User: Which surface of the Rhodobacterales tRNA-(guanine-N1)-methyltransferase does this nanobody cover?

Target: MTQFIDIGATTDIPVRGARIVRTLHGDIALFHTASGAIYAVDEYLEGKAGPLSNGIQHDEKVTDPMRNWIFDLATGEAQGADEGCVGTYEVKVEKGRVLLAVSAVLAQVAAE

Nanobody: ELQLVESGGGLVQAGGSLTVSCAASGFVDLIKLMGWSRQAPGKERELVAMILKNGVKNYADTVEGRFTISRDNAKNTLYLQMNSLKPEDTAMYYCVALAKRDGPGTITLKLYWGQGTQVTVSG

Backbone model:
Amino acid sequence: MTQFIDIGATTDIPVRGARIVRTLHGDIALFHTASGAIYAVDEYLEGKAGPLSNGIQHDEKVTDPMRNWIFDLATGEAQGADEGCVGTYEVKVEKGRVLLAVSAVLAQVAAE
Amino acid sequence: ELQLVESGGGLVQAGGSLTVSCAASGFVDLIKLMGWSRQAPGKERELVAMILKNGVKNYADTVEGRFTISRDNAKNTLYLQMNSLKPEDTAMYYCVALAKRDGPGTITLKLYWGQGTQVTVSG
């Protein structure tokens, strides 16, 4: 099902800052970049990277605070020598509201 | 806490109709969406219908055209009207709600489930 839920205002997330969205399947890092874009990715990569919400943002990327891995916020892909991908979640902004795709939580509703 | 109580399940013949209901109580203002999930014996749960707080509805392909979800906001009650029932629709039907709780720097999206109501469709 391709629907969105309103999870708050863009202004709830400081520019170059982040918020955490907690779900039963894990935490999602919600970023507000310098360009004004909003991105949603997994807070951790299998206990190897994270918490990404504490990372330093640059050029639609975030540098992991523990190991200095760089992840692209749009694709979730690790940059440089490391392999891996954090999950990404569809978000959009309408009239100042952050809308998160229900698919980020559909597995919970389907009792997975 | 948010509580969900289903009712209206029962035995119905194939081709028949049945409406199940879900009464929500407690912190109902936090609900962002409600829905119906079903589980047949030996199968995984299947989300069959959902309705967002803004009234937008979605259905699984297996029930589209036959099932209608609706919500009475004054009574905080969710309904599923099931028409043209088939033996394959036999399942425990669970009410589910997704609620949003705000905290410092954190949003929590939490699922609440009812106890279920049995729907049995005989041929």
């Amino acid at each position: 099902m391709t629907q969105f839920i309103d999870i708050g205002a863009t202004t709830d997330i400081p520019v170059r800052g982040a918020r955490i969205v907690r779900t039963l399947h894990g935490d999602i890092a919600l970023f507000h970049t310098a360009s004004g874009a909003i991105y949603a990715v997994d807070e951790y990569l299998e206990g190897k990277a994270g918490p990404l919400s504490n990372g330093i943002q640059h050029d639609e990327k975030v540098t992991d605070p523990m190991r200095n891995w760089i992840f692209d916020l749009a694709t979730g892909e690790a940059q440089g020598a490391d392999e891996g991908c954090v999950g990404t979640y569809e978000v959009k902004v309408e009239k100042g509201r952050v809308l998160l795709a229900v698919s980020a939580v559909l597995a919970q509703v389907a009792a997975e | 806490e948010l509580q969900l109580v289903e009712s209206g399940g029962g035995l119905v013949q194939a081709g028949g109709s049945l409406t199940v209901s879900c009464a929500a109580s407690g912190f109902v203002d936090l609900i962002k969406l409600m829905g119906w999930s079903r589980q047949a014996p030996g199968k995984e749960r299947e989300l069959v219908a959902m309705i967002l707080k803004n009234g937008v509805k979605n259905y699984a392909d297996t029930v589209e055209g036959r099932f209608t979800i609706s919500r009475d906001n004054a009574k905080n009650t969710l309904y599923l009207q099931m028409n043209s029932l088939k033996p394959e629709d036999t399942a425990m039907y669970y009410c589910v709600a997704l609620a949003k709780r705000d905290g410092p720097g954190t949003i929590t999206l939490k699922l609440y489930w009812g106890q279920g109501t049995q729907v049995t469709v005989s041929g």

Reply: It covers strands around target Ile5 to Ile7 and Arg19 to Arg22, plus a helix bearing target Val102, Val105 and Val109. CDR3 pairs backbone to backbone with target Ile20 and Arg22. All structures and binding effects here are computed, not measured. Numbering runs sequentially along each chain, and residues are the nanobody's unless I call them the target's.

User: Does Leu98Tyr with Thr106Ser and Ile107Leu gain affinity?

Reply: No, predicted affinity falls sharply. Originally, Leu98 rests on target Val105, Thr106 on target Ile20 and Arg22, and Ile107 on target Ile7, Arg19 and Val21. The mutant cannot be placed reliably. Losing two beta-branched residues, which favor strands, may weaken the pairing.

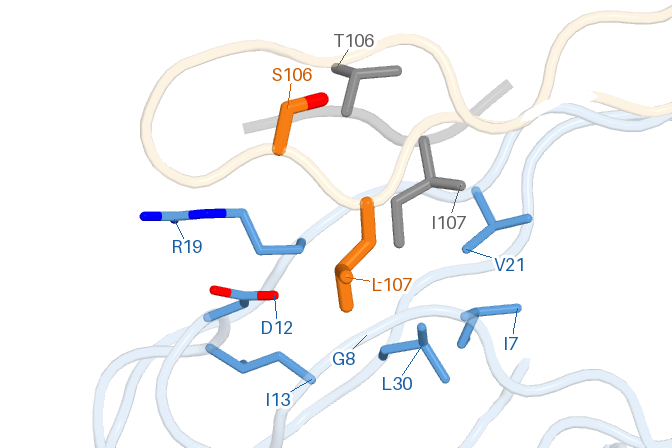
Ile107Leu and Thr106Ser near target Ile7, Arg19 and Val21, with old side chains gray, new ones orange and target residues blue. The close-ups each come from a single predicted structure, whose polar contacts are dashed; the text counts only contacts that most of the models share.

User: Are Tyr59Arg, Gly103Pro and Leu109Pro tolerated?

Reply: No, much of the predicted affinity is lost, and no dependable binding mode emerges. Leu109 normally nestles among target Ile5, Ile7, Val21 and Val105 and pairs with target Arg22. Proline lacks the backbone NH used in strand pairing, making it a plausible culprit.

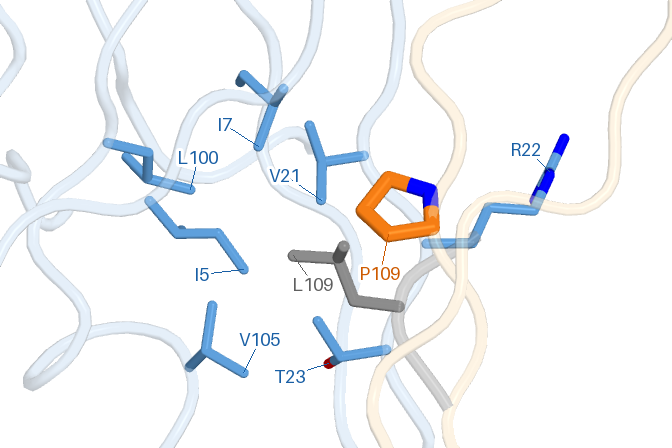
Leu109Pro among target Ile5, Val21, Arg22 and Val105.

User: Does Lys57Thr with Lys100Arg help or hurt?

Reply: It hurts predicted binding. Position 57 has no stable contact either way. Lys100 lies against target Ile7, whereas arginine hydrogen-bonds to that residue's backbone and approaches target Arg19. Repulsion may explain why Gly103 and Thr106 lose their bonds to this target arginine.

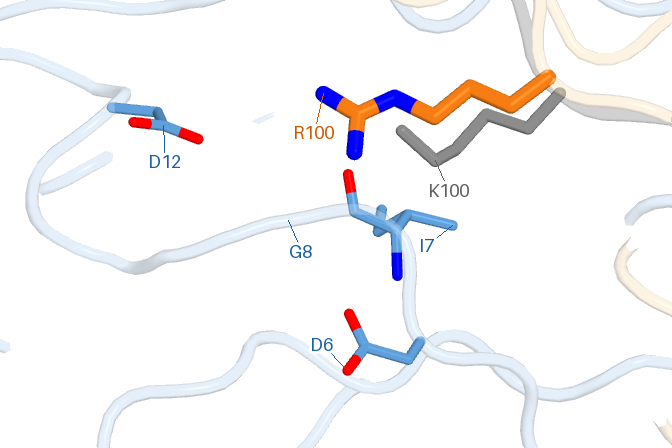
Lys100Arg beside target Asp6, Ile7 and Gly8.

User: Do Val56Gly, Gly105Arg and Leu111Phe raise affinity?

Reply: Yes, predicted affinity improves, making this the best design so far. Arg105 keeps the backbone pairing with target Ile20 and adds a hydrogen bond to target Asn54. Phe111 trades target Leu24 for target Val105 while keeping target Val109, and position 56 still grazes target Gln3. Either the polar reach or the ring's broader cover of the helix could contribute.

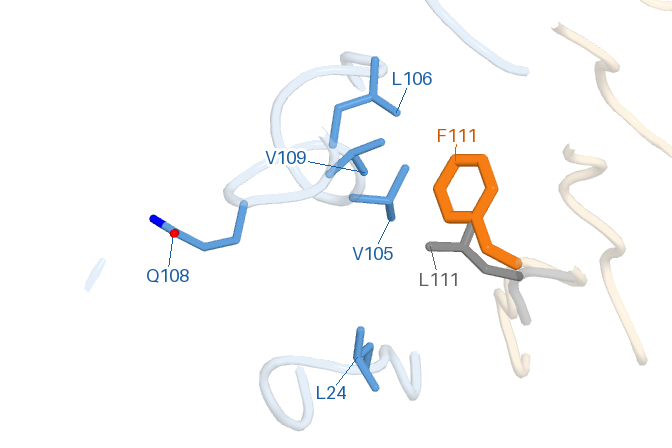
Leu111Phe near target Leu24, Val105 and Val109.

User: Does that design tolerate Met50Leu, Leu52Phe, Leu98Ile and Pro104Val?

Reply: No, modelled affinity drops steeply. Position 50 moves from target Gln3 to target Leu106, Phe52 adds target Val102, and the other two remain peripheral. Lys32 loses its bond to target Asp6, and Leu109 leaves target Ile5, suggesting that the reshaped side chains shift the fit.

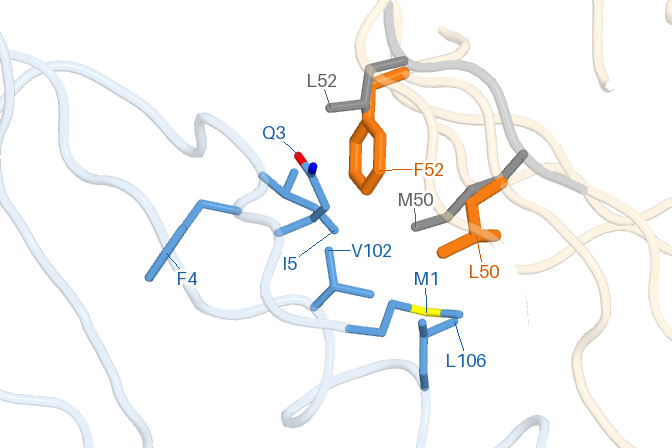
Leu52Phe and Met50Leu near target Gln3, Val102 and Leu106.

User: Does Pro104Thr with Leu109Val help or hurt?

Reply: It hurts badly in the prediction. Position 104 still only brushes target Arg19. Val109 keeps the pairing and touches target Val21 and Val105, but loses target Ile5 and Ile7. Valine may be too short to span this hydrophobic patch.

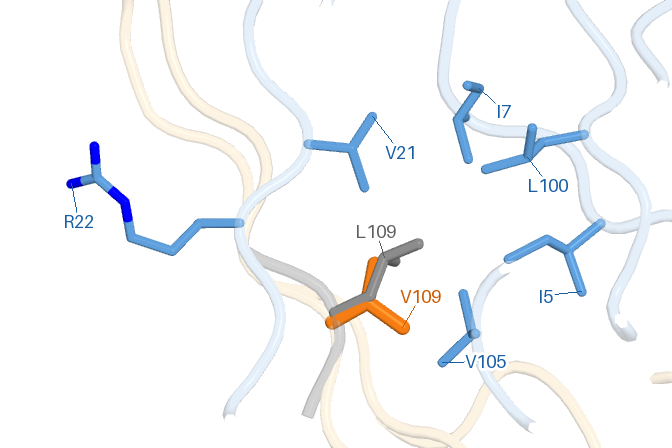
Leu109Val among target Ile5, Ile7, Val21 and Val105.

User: Is there an affinity gain from Gly103Asn, Thr106Val, Ile107Tyr and Thr108Asp?

Reply: No, computed affinity declines. Tyr107 adds target Leu30 and a hydrogen bond to target Asp12, while Val106 and Asp108 lean on target Arg22. However, positions 103 and 106 lose their bonds to target Arg19, and Arg105 unpairs from target Ile20. The bulky ring may displace the loop.

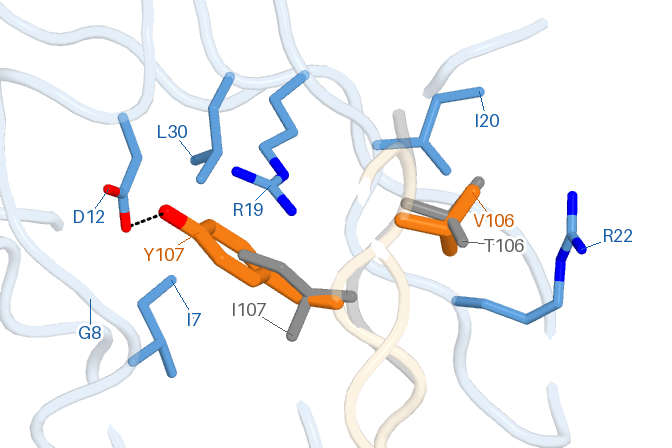
Ile107Tyr and Thr106Val near target Asp12, Arg19, Arg22 and Leu30.

User: Are Lys32Arg, Met50Gly, Asn58Thr and Phe111Met tolerated?

Reply: No, predicted affinity is lost. Thr58 settles against target Met1 and Gln3, but Arg32 drops the bond to target Asp6, and Gly50 loses target Gln3. Met111 swaps target Val105 and Val109 for target Leu106, perhaps covering the helix less well.

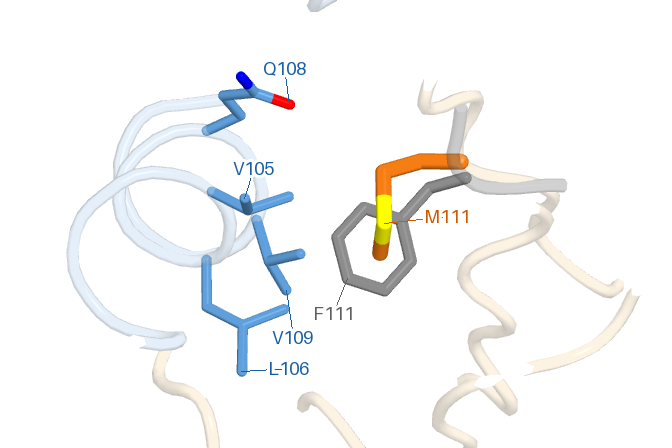
Phe111Met beside target Val105, Leu106 and Val109.

User: Do Leu52Ile, Asn58Thr, Arg105Ile and Leu109Ser help or hurt?

Reply: They hurt predicted binding greatly, leaving no trustworthy placement. Isoleucine cannot reproduce the side-chain bond from Arg105 to target Asn54, and a small polar serine probably suits the hydrophobic surroundings of Leu109 poorly.

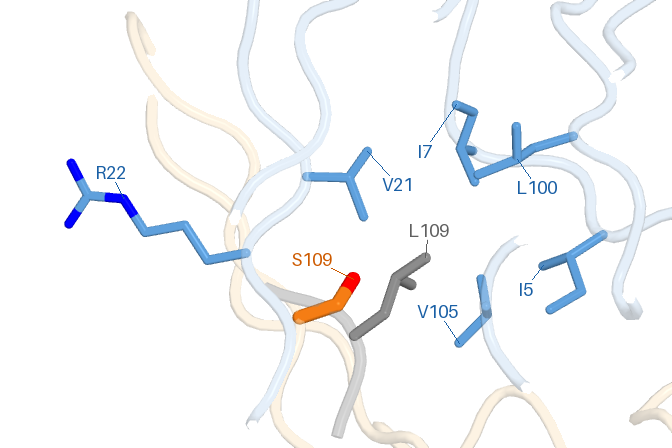
Leu109Ser among target Ile5, Ile7, Val21 and Val105.

User: Do Leu52Tyr, Lys100Tyr, Arg105Gln and Ile107Trp increase affinity?

Reply: No, expected affinity falls a long way, and the new contacts are too uncertain to read. Lys100 and Ile107 both lie against target Ile7 beforehand, so two large aromatics might crowd that spot.

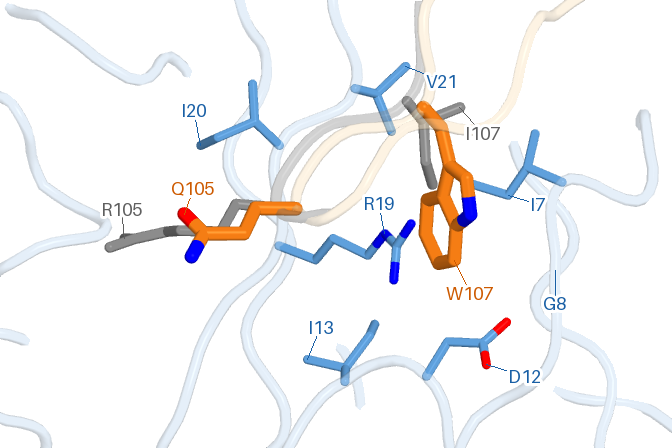
Ile107Trp and Arg105Gln near target Ile7, Arg19, Ile20 and Val21.

User: Is Leu52Lys with Lys57Arg tolerated?

Reply: No, modelled affinity decreases. Position 52 exchanges packing against target Gln3 for a hydrogen bond to the backbone of target Phe4, and position 57 loses its faint contact. The new bond apparently cannot offset these losses and those of the bonds from Lys32 to target Asp6 and Thr106 to target Arg19.

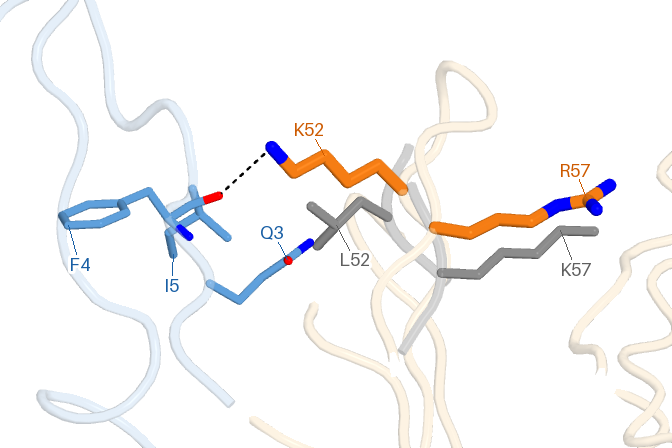
Leu52Lys and Lys57Arg near target Gln3, Phe4 and Ile5.

User: Does Arg101Phe with Gly103Thr help or hurt?

Reply: Neither, as predicted binding is about the same, and the pair is not kept. Position 101 has no lasting contact in either form. Thr103 bonds to target Arg19 through its backbone, as glycine does, although Thr106 loses its own bond there.

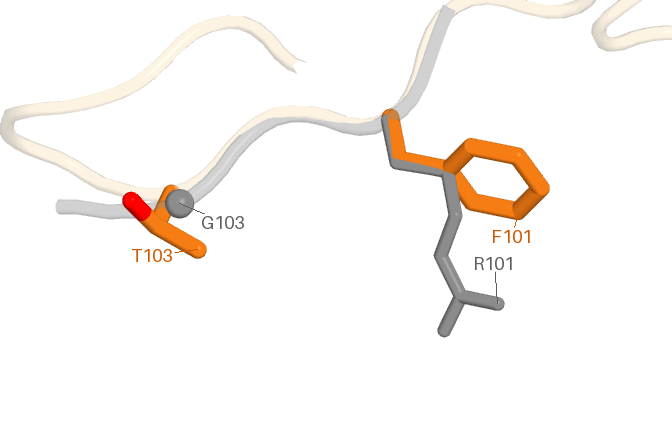
Gly103Thr and Arg101Phe, with no target residue near enough to draw.

User: Does Lys32Gln with Asp102Ser gain affinity?

Reply: Yes, computed affinity improves, and both mutations carry forward. Gln32 rests on target Ile5, while Lys100 takes over its bond to the backbone of target Asp6. Yet the salt bridge from Asp102 to target Arg19 disappears, and Lys100 and Leu109 lose target Ile7, so contacts do not clearly explain the gain.

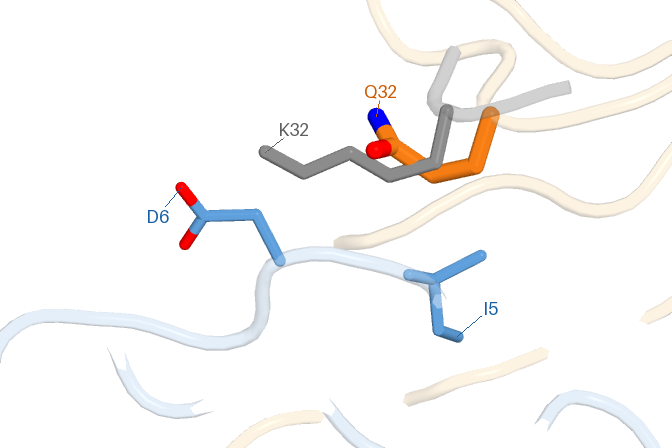
Lys32Gln beside target Ile5 and Asp6.

User: Are Leu33Phe, Leu98Lys, Pro104Asn and Thr106Asn tolerated?

Reply: No, predicted affinity plunges, with no convincing complex. Beforehand, Leu33 meets target Val102, and Thr106 meets target Arg22. Lys98 would put a charge near hydrophobic target Ile5 and Val105, and asparagine favors strands less than threonine does. Either might matter.

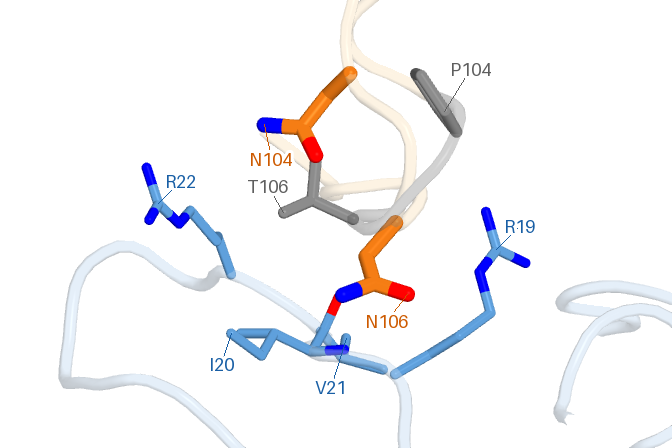
Thr106Asn and Pro104Asn, overlaid on the earlier design's pose, along target Arg19 to Arg22.

User: Do Lys53Arg, Asn58Ser, Ala99Pro and Gly103Thr help or hurt?

Reply: They help predicted binding greatly, and all join the best design so far. Positions 53 and 99 still lack stable contacts, Ser58 skims target Gln3, and Thr103 keeps the bond to target Arg19. The gains lie elsewhere: Lys100 regains target Ile7, and the backbones of Pro104 and Leu109 bond to target Arg19 and Gln108, respectively. Proline may stiffen CDR3 in a useful shape, but no mutant isolates it.

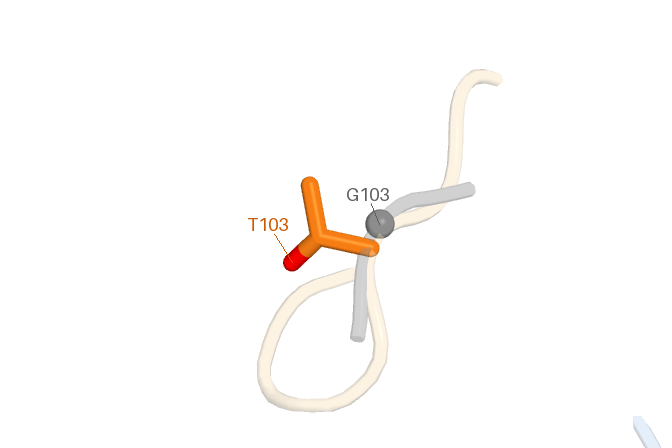
Gly103Thr, with no target residue near enough to draw.

User: Do Lys57Asn, Thr103Gln, Pro104His and Arg105Ile raise affinity?

Reply: No, they reduce predicted affinity. Positions 57 and 104 keep their backbone bonds, but Gln103 loses the one to target Arg19. Ile105 stays paired with target Ile20 and leans on it, which may not repay losing arginine's hydrogen bonds to target Ser53 and Asn54.

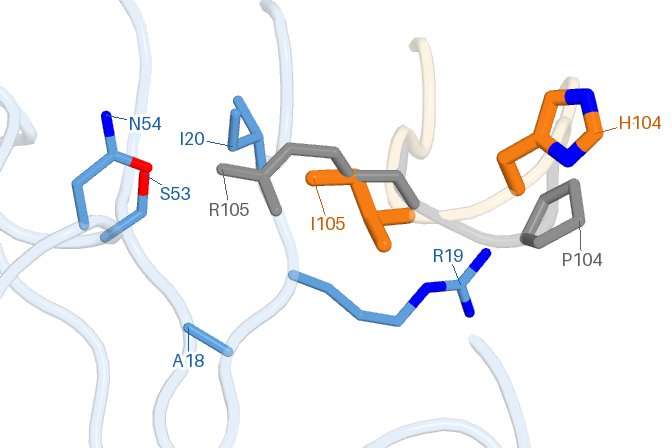
Arg105Ile and Pro104His near target Arg19, Ile20, Ser53 and Asn54.

User: Is Gly56Ala with Thr106Ile tolerated?

Reply: Yes, with predicted affinity about unchanged, though neither is kept. Position 56 still grazes target Gln3. Ile106 trades a backbone bond to target Arg19 for packing against target Arg22, and its beta branching may preserve the strand.

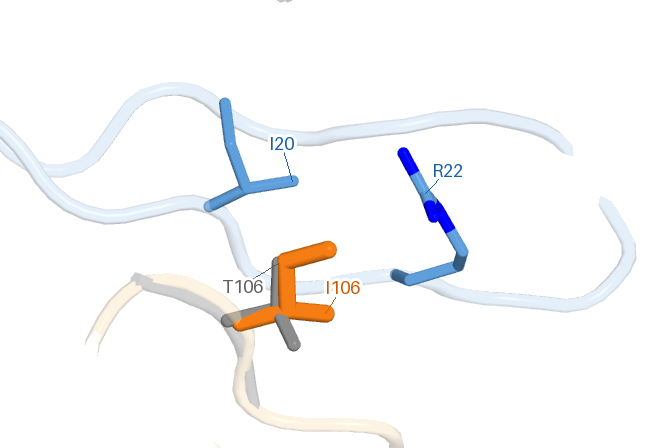
Thr106Ile beside target Ile20 and Arg22.

User: Which design is best overall?

Reply: It is the one combining Lys32Gln, Lys53Arg, Val56Gly, Asn58Ser, Ala99Pro, Asp102Ser, Gly103Thr, Gly105Arg and Leu111Phe. Its interface is confidently modelled, and it is predicted to bind far better than the start.

Sequence: ELQLVESGGGLVQAGGSLTVSCAASGFVDLIQLMGWSRQAPGKERELVAMILRNGGKSYADTVEGRFTISRDNAKNTLYLQMNSLKPEDTAMYYCVALPKRSTPRTITLKFYWGQGTQVTVSG

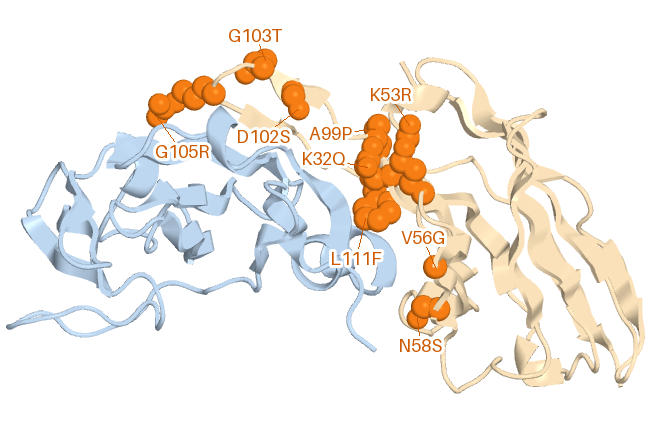
The final complex, with the target pale blue, the nanobody pale orange and its mutated side chains as orange spheres.

User: What does this target want from a binder?

Reply: The predictions favor a CDR3 strand whose positions 105, 107 and 109 pair with target Ile20 and Arg22, with neighboring backbone groups holding target Arg19. They favor medium aliphatic side chains around target Val21, namely Ile107 and Leu109. A long hydrogen-bond donor, Arg105, suits target Ser53 and Asn54, while aromatic Phe111 and Trp113 cover the helix around target Val109.

Because mutations come in groups, individual preferences remain inferences. Still, the predictions argue against proline, short or polar residues at 109, large aromatics at 107, arginine at 100 beside target Arg19, and new side-chain contacts that cost the strand its backbone pairing.